Student: The target is a DUF1801 domain-containing protein from Undibacterium: MENRVEQFLQDLRLTNAVCYELVQALRQQILSASNSTDETVQEEIKYGGILFAVEQAFCGIFAYANHVSLEFGEGAGLPDQFGVLEGKGKFRRHIKLTTLADIKNKHVMHYIKLAYQGL

The starting nanobody is: EVQLVESGGGLVQPGGSLRLSCAASRFTVLKSLMYWVRQAPGKGLEWVSEIIGPYGVTKYPDSVKGRFTISRDNAKNTLYLQMNSLRPEDTAVYYCAAQERPSFFEDDSQPKTYRGQGTLVTVSS

Structure prediction before any mutation:
Amino acid sequence: MENRVEQFLQDLRLTNAVCYELVQALRQQILSASNSTDETVQEEIKYGGILFAVEQAFCGIFAYANHVSLEFGEGAGLPDQFGVLEGKGKFRRHIKLTTLADIKNKHVMHYIKLAYQGL
Amino acid sequence: EVQLVESGGGLVQPGGSLRLSCAASRFTVLKSLMYWVRQAPGKGLEWVSEIIGPYGVTKYPDSVKGRFTISRDNAKNTLYLQMNSLRPEDTAVYYCAAQERPSFFEDDSQPKTYRGQGTLVTVSS
């Protein structure tokens, strides 16, 4: 048993191949957030999804039956230039994705960078 | 050990302005949720502004929007509330407050919050 993230992804691939591809595409963008730094983004399975952290979590990916949610735990503190952050909670915001095109169309990398850089 | 100390309250005429300050110690204002609440005589606490995160995102209720401005000075570790166009109904004790940085999907069962002693603002002729 190598790690819980790989087990989660293997299970997702079998049960929901469309969301699996979205999760992997999002995951690669999130992991790339530290490419210009000496930091390594850590992955952890929590709350039924994948949390991404450098000492502190800055986002997470949650797969549902028909969509994937990219969650920002402190999303209320992110400037929402493109108006794509959803959520009515005090802190948490998310971006809902149903297709791979949503990654570009909803400016996902912009918000990942804001969340990472705001650590 | 965290301390928040408000200052700048006083008596001001309707239409006037006042700037409240909140000096923080053992607490970093830059990365926290900082906010102002007020308590008018005989009433409960009312949220009047907040600033959150390293980018300084702010929010205001409709009752003060356009008249109040929250800001911070990271070098002085100090939070401010600029109050303009003051009205008699703004009369209250104003408290500076902070909430510890939440963990991802944190249960809010017992978030640590800190609040100063308050500073009285009286808006009256």

All structures and outcomes here are computed predictions, with nothing measured.

Numbering sequentially along each chain, what does the binder mutation Y55V do?

Tutor: Y55, in CDR2, rests against target L78, P79, L114 and G118 and hydrogen-bonds to the backbone of L114 and G118. The mutant comes out behind in the prediction, so the start remains the working design. No reliable pose emerges, but valine plausibly lacks the reach, and has no hydroxyl for hydrogen bonding.

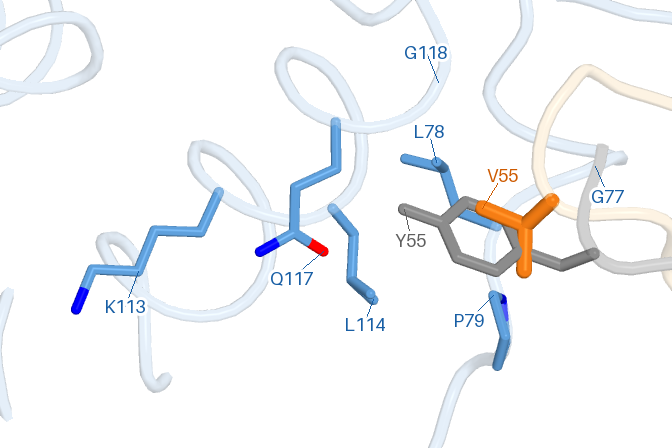
Y55V near target P79, L114 and G118, with the old side chain gray, the new one orange and target residues blue. In every panel, a dashed line is a polar contact in that particular model; the description keeps to bonds found in a majority of the models.

Student: What about I52L+Y55I?

Tutor: This changes the same tyrosine along with CDR2's I52, which touches target A76, G77 and F91. Predicted affinity falls, and neither mutation is kept. The binder cannot be placed with confidence; losing the tyrosine may matter again, though leucine's share is unknown.

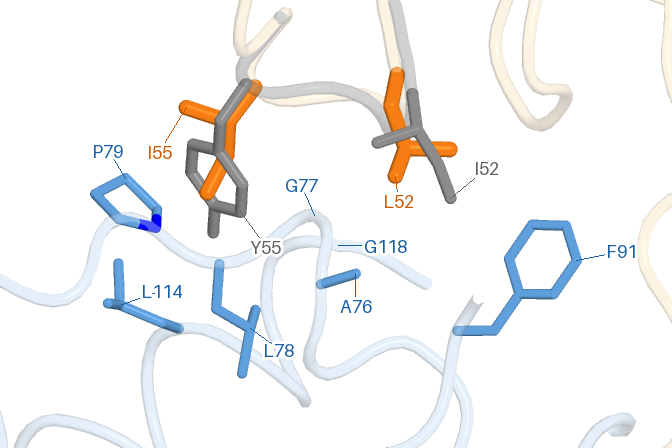
I52L+Y55I beside target A76, G77, P79, F91 and L114.

Student: And F104N+P111A?

Tutor: Both are in CDR3. F104 lies against target L51, A57, C59 and E71 through G73, with a backbone hydrogen bond to Y47, while P111 has no stable contact. The pair is predicted to strengthen binding and joins the working design. N104 hydrogen-bonds to target A57's backbone, and A111 makes no lasting contact. Binder F105 leaves target F62 and picks up A57, C59 and F72, so it may fill the vacated site better, though neither mutation can be credited alone.

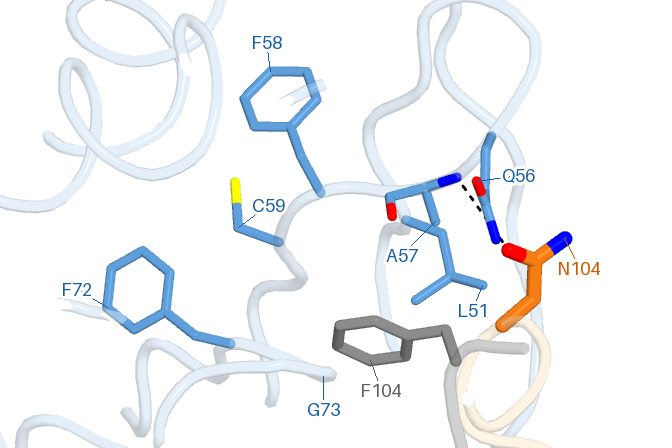
F104N among target L51, A57, C59 and F72.

Student: How does Y55M+F105I fare?

Tutor: Y55 still holds the target's L114 and G118 backbone. F105 now nestles among target Y47, L51, A57, C59, E71 through G73 and R92. The predicted effect is strongly negative, and the working design stays. There is no dependable pose, but removing both aromatic rings probably costs packing at separate patches.

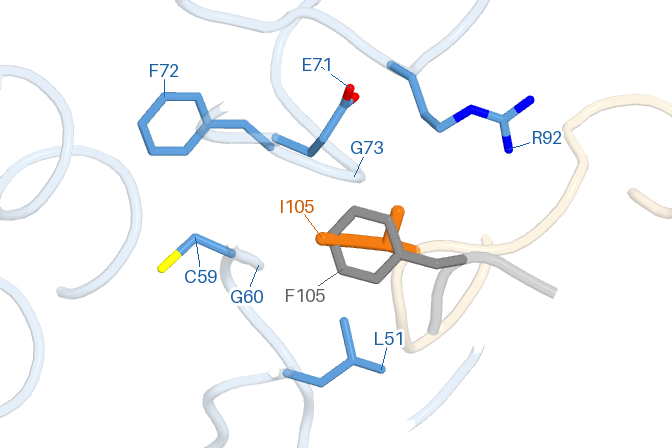
F105I amid target L51, C59, F72 and R92.

Student: What happens with L33V+Y55F?

Tutor: L33, in CDR1, leans on target K90 and F91, and Y55 bridges P79, L114 and G118. The pair is predicted to be harmful and is dropped. Its pose is uncertain, so the shorter side chain at 33, the missing hydroxyl at 55, or both could be responsible.

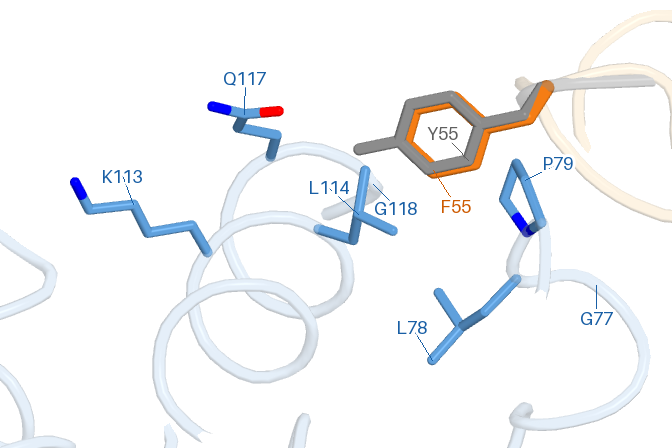
Y55F next to target P79, L114 and G118.

Student: And V57A+R101N?

Tutor: Binder V57, in CDR2, covers target G77, L78 and P79, while R101, in CDR3, forms a salt bridge with target E74. Predicted affinity falls sharply, leaving the working design unchanged. Without a trustworthy pose, I can only infer that the shorter side chains give up some of these interactions.

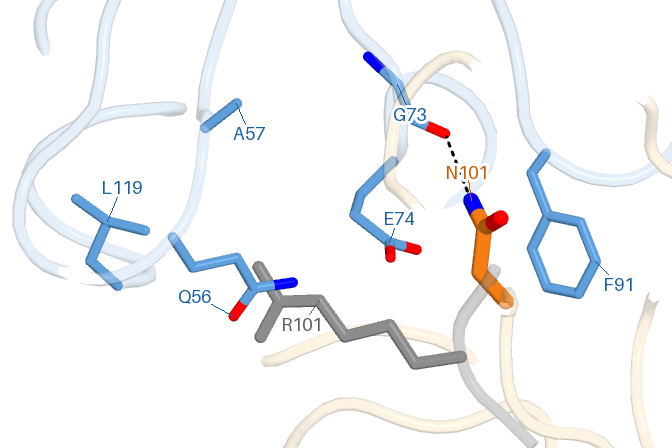
R101N near target Q56, E74 and F91.

Student: What does P102N+E106T do?

Tutor: In CDR3, P102 sits against target F91, and E106 grazes target Y47 and R92. The pair is predicted to be harmless but brings no gain, so it is not kept. N102 only brushes target E74, T106 keeps the glancing contacts, and binder Q99 stops packing against F91. The contacts do not explain why those losses cost so little.

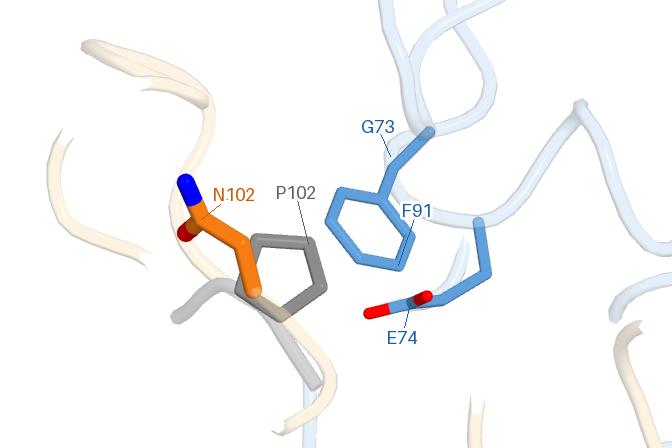
P102N with target G73, E74 and F91.

Student: How about I52M+V57W?

Tutor: Together these CDR2 residues cover the target's A76 through P79 and F91. This mutant comes out far behind in the prediction and is discarded. No clear pose is available, but the longer methionine or bulky tryptophan may crowd a close fit around target G77.

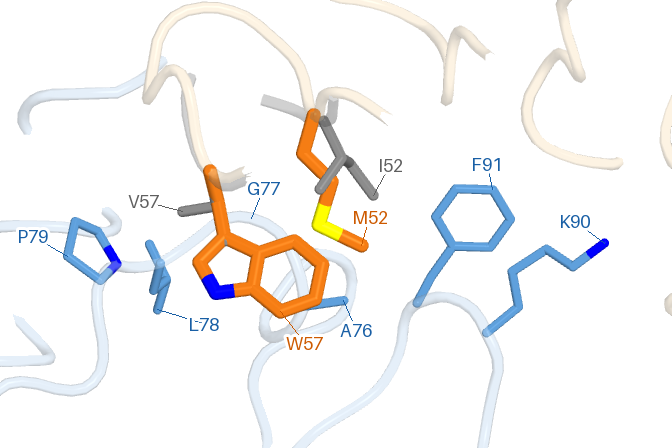
I52M+V57W laid onto the working design's pose, near target G77, P79 and F91.

Student: And Q99S+R101K?

Tutor: Q99, in CDR3, hydrogen-bonds to target K90 and touches F91, while R101 pairs with target E74. Predicted affinity rises greatly, and both mutations enter the working design. S99 keeps glutamine's contacts. K101 trades the salt bridge for a hydrogen bond to target G73's backbone and packing against F91, despite the nearby positive charge of R92. Binder D108 gains a hydrogen bond to R92's backbone, and binder A111 reaches F91. The smaller side chains may let CDR3 settle closer, though their contributions cannot be separated.

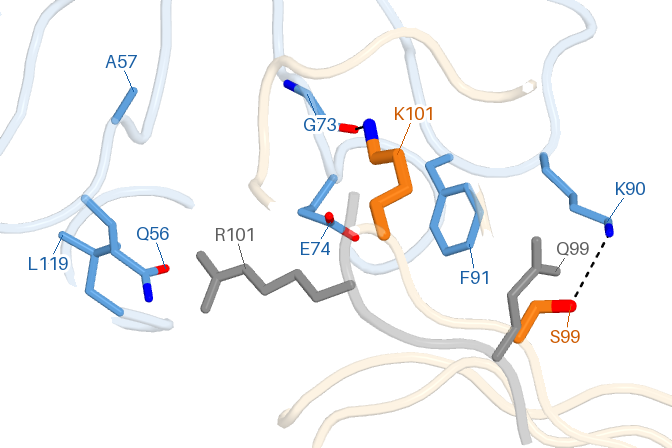
Q99S+R101K beside target G73, E74, K90 and F91.

Student: What about S99E+D108M?

Tutor: S99 hydrogen-bonds to target K90 and touches F91. D108, also in CDR3, hydrogen-bonds to the backbone of target K90, F91 and R92. The pair is predicted to weaken binding severely and is set aside. E99 forms a salt bridge with K90, but M108 merely rests against F91, and binder A111 loses that ring. The new charge pair probably cannot make up for the lost backbone bonds.

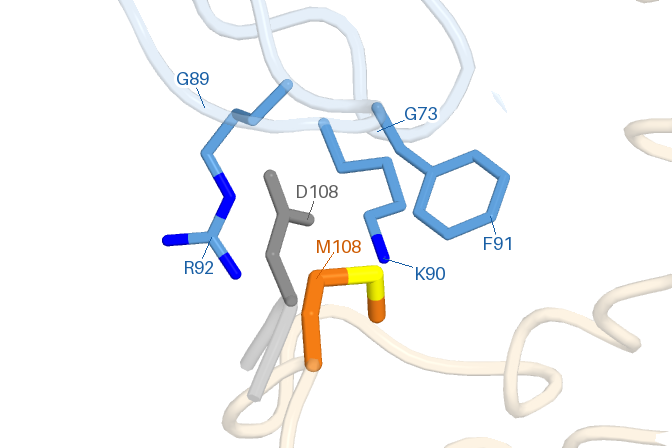
D108M alongside target K90, F91 and R92.

Student: What does N104P do?

Tutor: N104 hydrogen-bonds to target A57's backbone and touches E74. The mutation is predicted to be helpful and is carried forward. P104 gives up that bond and lies against target Q56 and E74. Proline restricts the backbone, so it may steady the loop beside binder F105.

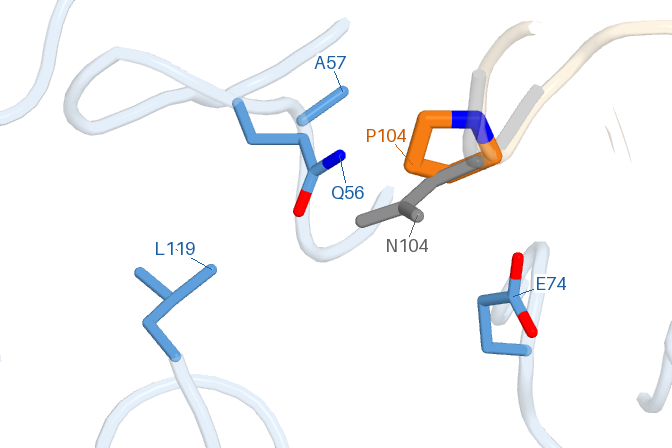
N104P near target Q56, A57 and E74.

Student: And Q110E+T113E?

Tutor: In CDR3, Q110 has no persistent target contact, and T113 just skims target K90. Predicted affinity is about unchanged, so the working design stands. E110 still finds no steady partner, while E113 forms a salt bridge with K90.

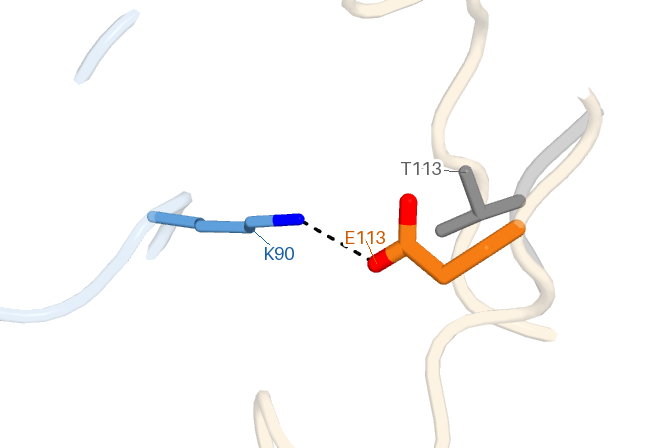
T113E and target K90.

Student: What about T113E alone?

Tutor: Starting from the same faint contact with target K90, the predicted effect is neutral, and threonine stays. The salt bridge forms again, so Q110E was apparently not masking a benefit. Such a pair may only repay the cost of taking its charges out of water.

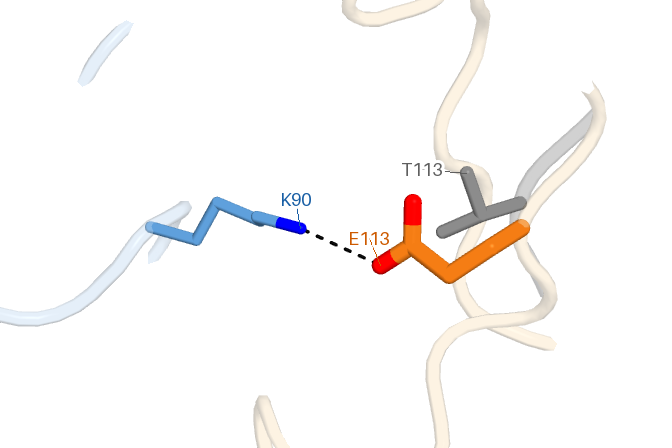
The single mutation T113E beside target K90.

Student: How does K101R+F105V fare?

Tutor: K101 bonds to target G73's backbone and touches F91, while F105 fills the site lined by target Y47, L51, C59, G60 and F72, among others. The pair is predicted to be very harmful and is not adopted. R101 regains the E74 salt bridge but loses the G73 bond, and V105 reaches only Y47. The emptied site is a likely cause, although arginine may contribute.

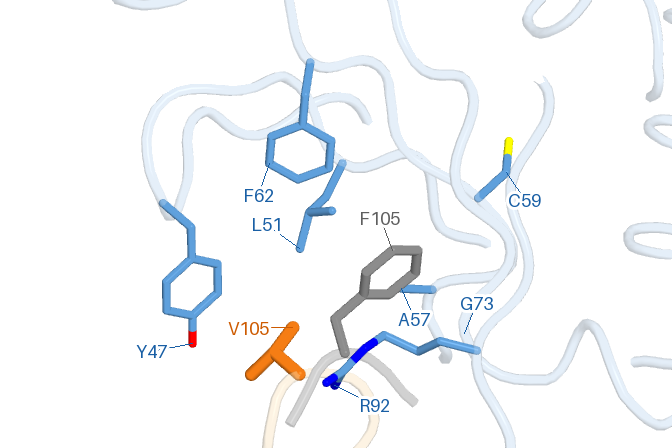
F105V among target Y47, L51, C59 and R92.

Student: And D108G?

Tutor: D108 grips the backbone of target K90 through R92 and lies against F91. Predicted affinity falls steeply, so aspartate stays. G108 has no stable contact, binder F105 loses target G60, and binder K101 gains a salt bridge with E74. This single mutation suggests that the aspartate anchors the loop, though glycine's flexibility could add to the loss.

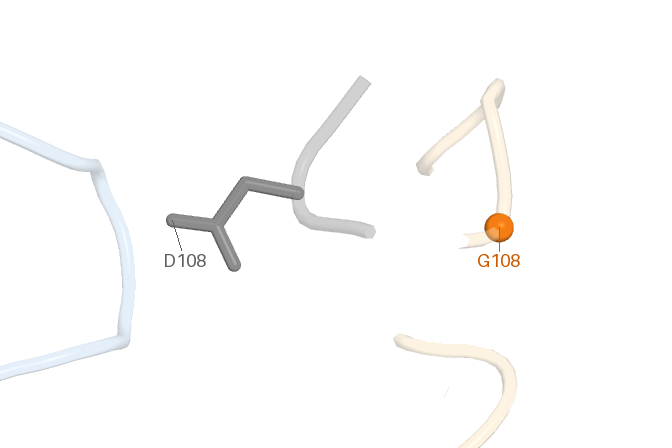
D108G, with the old binder laid onto the new pose and no target residue close enough to draw.

Student: Which design is best overall?

Tutor: The one carrying Q99S+R101K+F104P+P111A, which comes out far ahead of the start in the prediction and has a confidently modelled interface: EVQLVESGGGLVQPGGSLRLSCAASRFTVLKSLMYWVRQAPGKGLEWVSEIIGPYGVTKYPDSVKGRFTISRDNAKNTLYLQMNSLRPEDTAVYYCAASEKPSPFEDDSQAKTYRGQGTLVTVSS

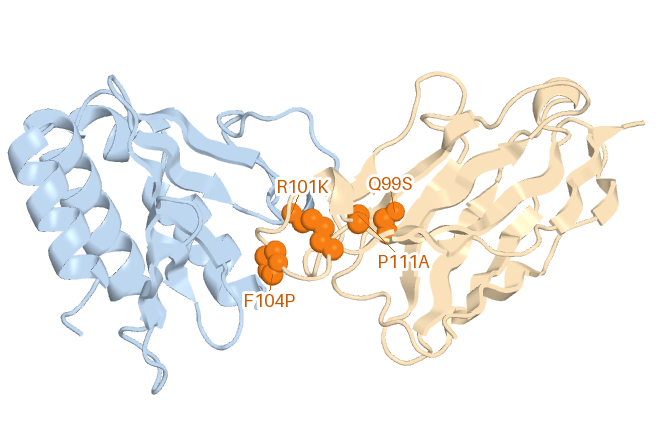
The final complex, with the target pale blue, the binder pale orange and side chains that differ from the start as orange spheres.

Student: What does this target want from a binder?

Tutor: In CDR3, the predictions favor phenylalanine at 105, filling the site around target L51, C59 and F72, and aspartate at 108, bonding to the target's K90 through R92 backbone. They also favor proline at 104, and serine at 99 together with lysine at 101. Binder L33, I52, K101 and A111 gather around target F91. In CDR2, tyrosine at 55 reaches the backbone of target L114 and G118, and a compact valine at 57 covers G77 through P79.

The predictions argue against shrinking Y55 or stripping D108 of its carboxylate. Paired mutations also caution, less firmly, against aliphatic replacements for F105 and extra bulk at 52 and 57. Added salt bridges to target K90 or E74 never accompany a predicted gain, so close packing and hydrogen bonds to the target's backbone look like the better priorities.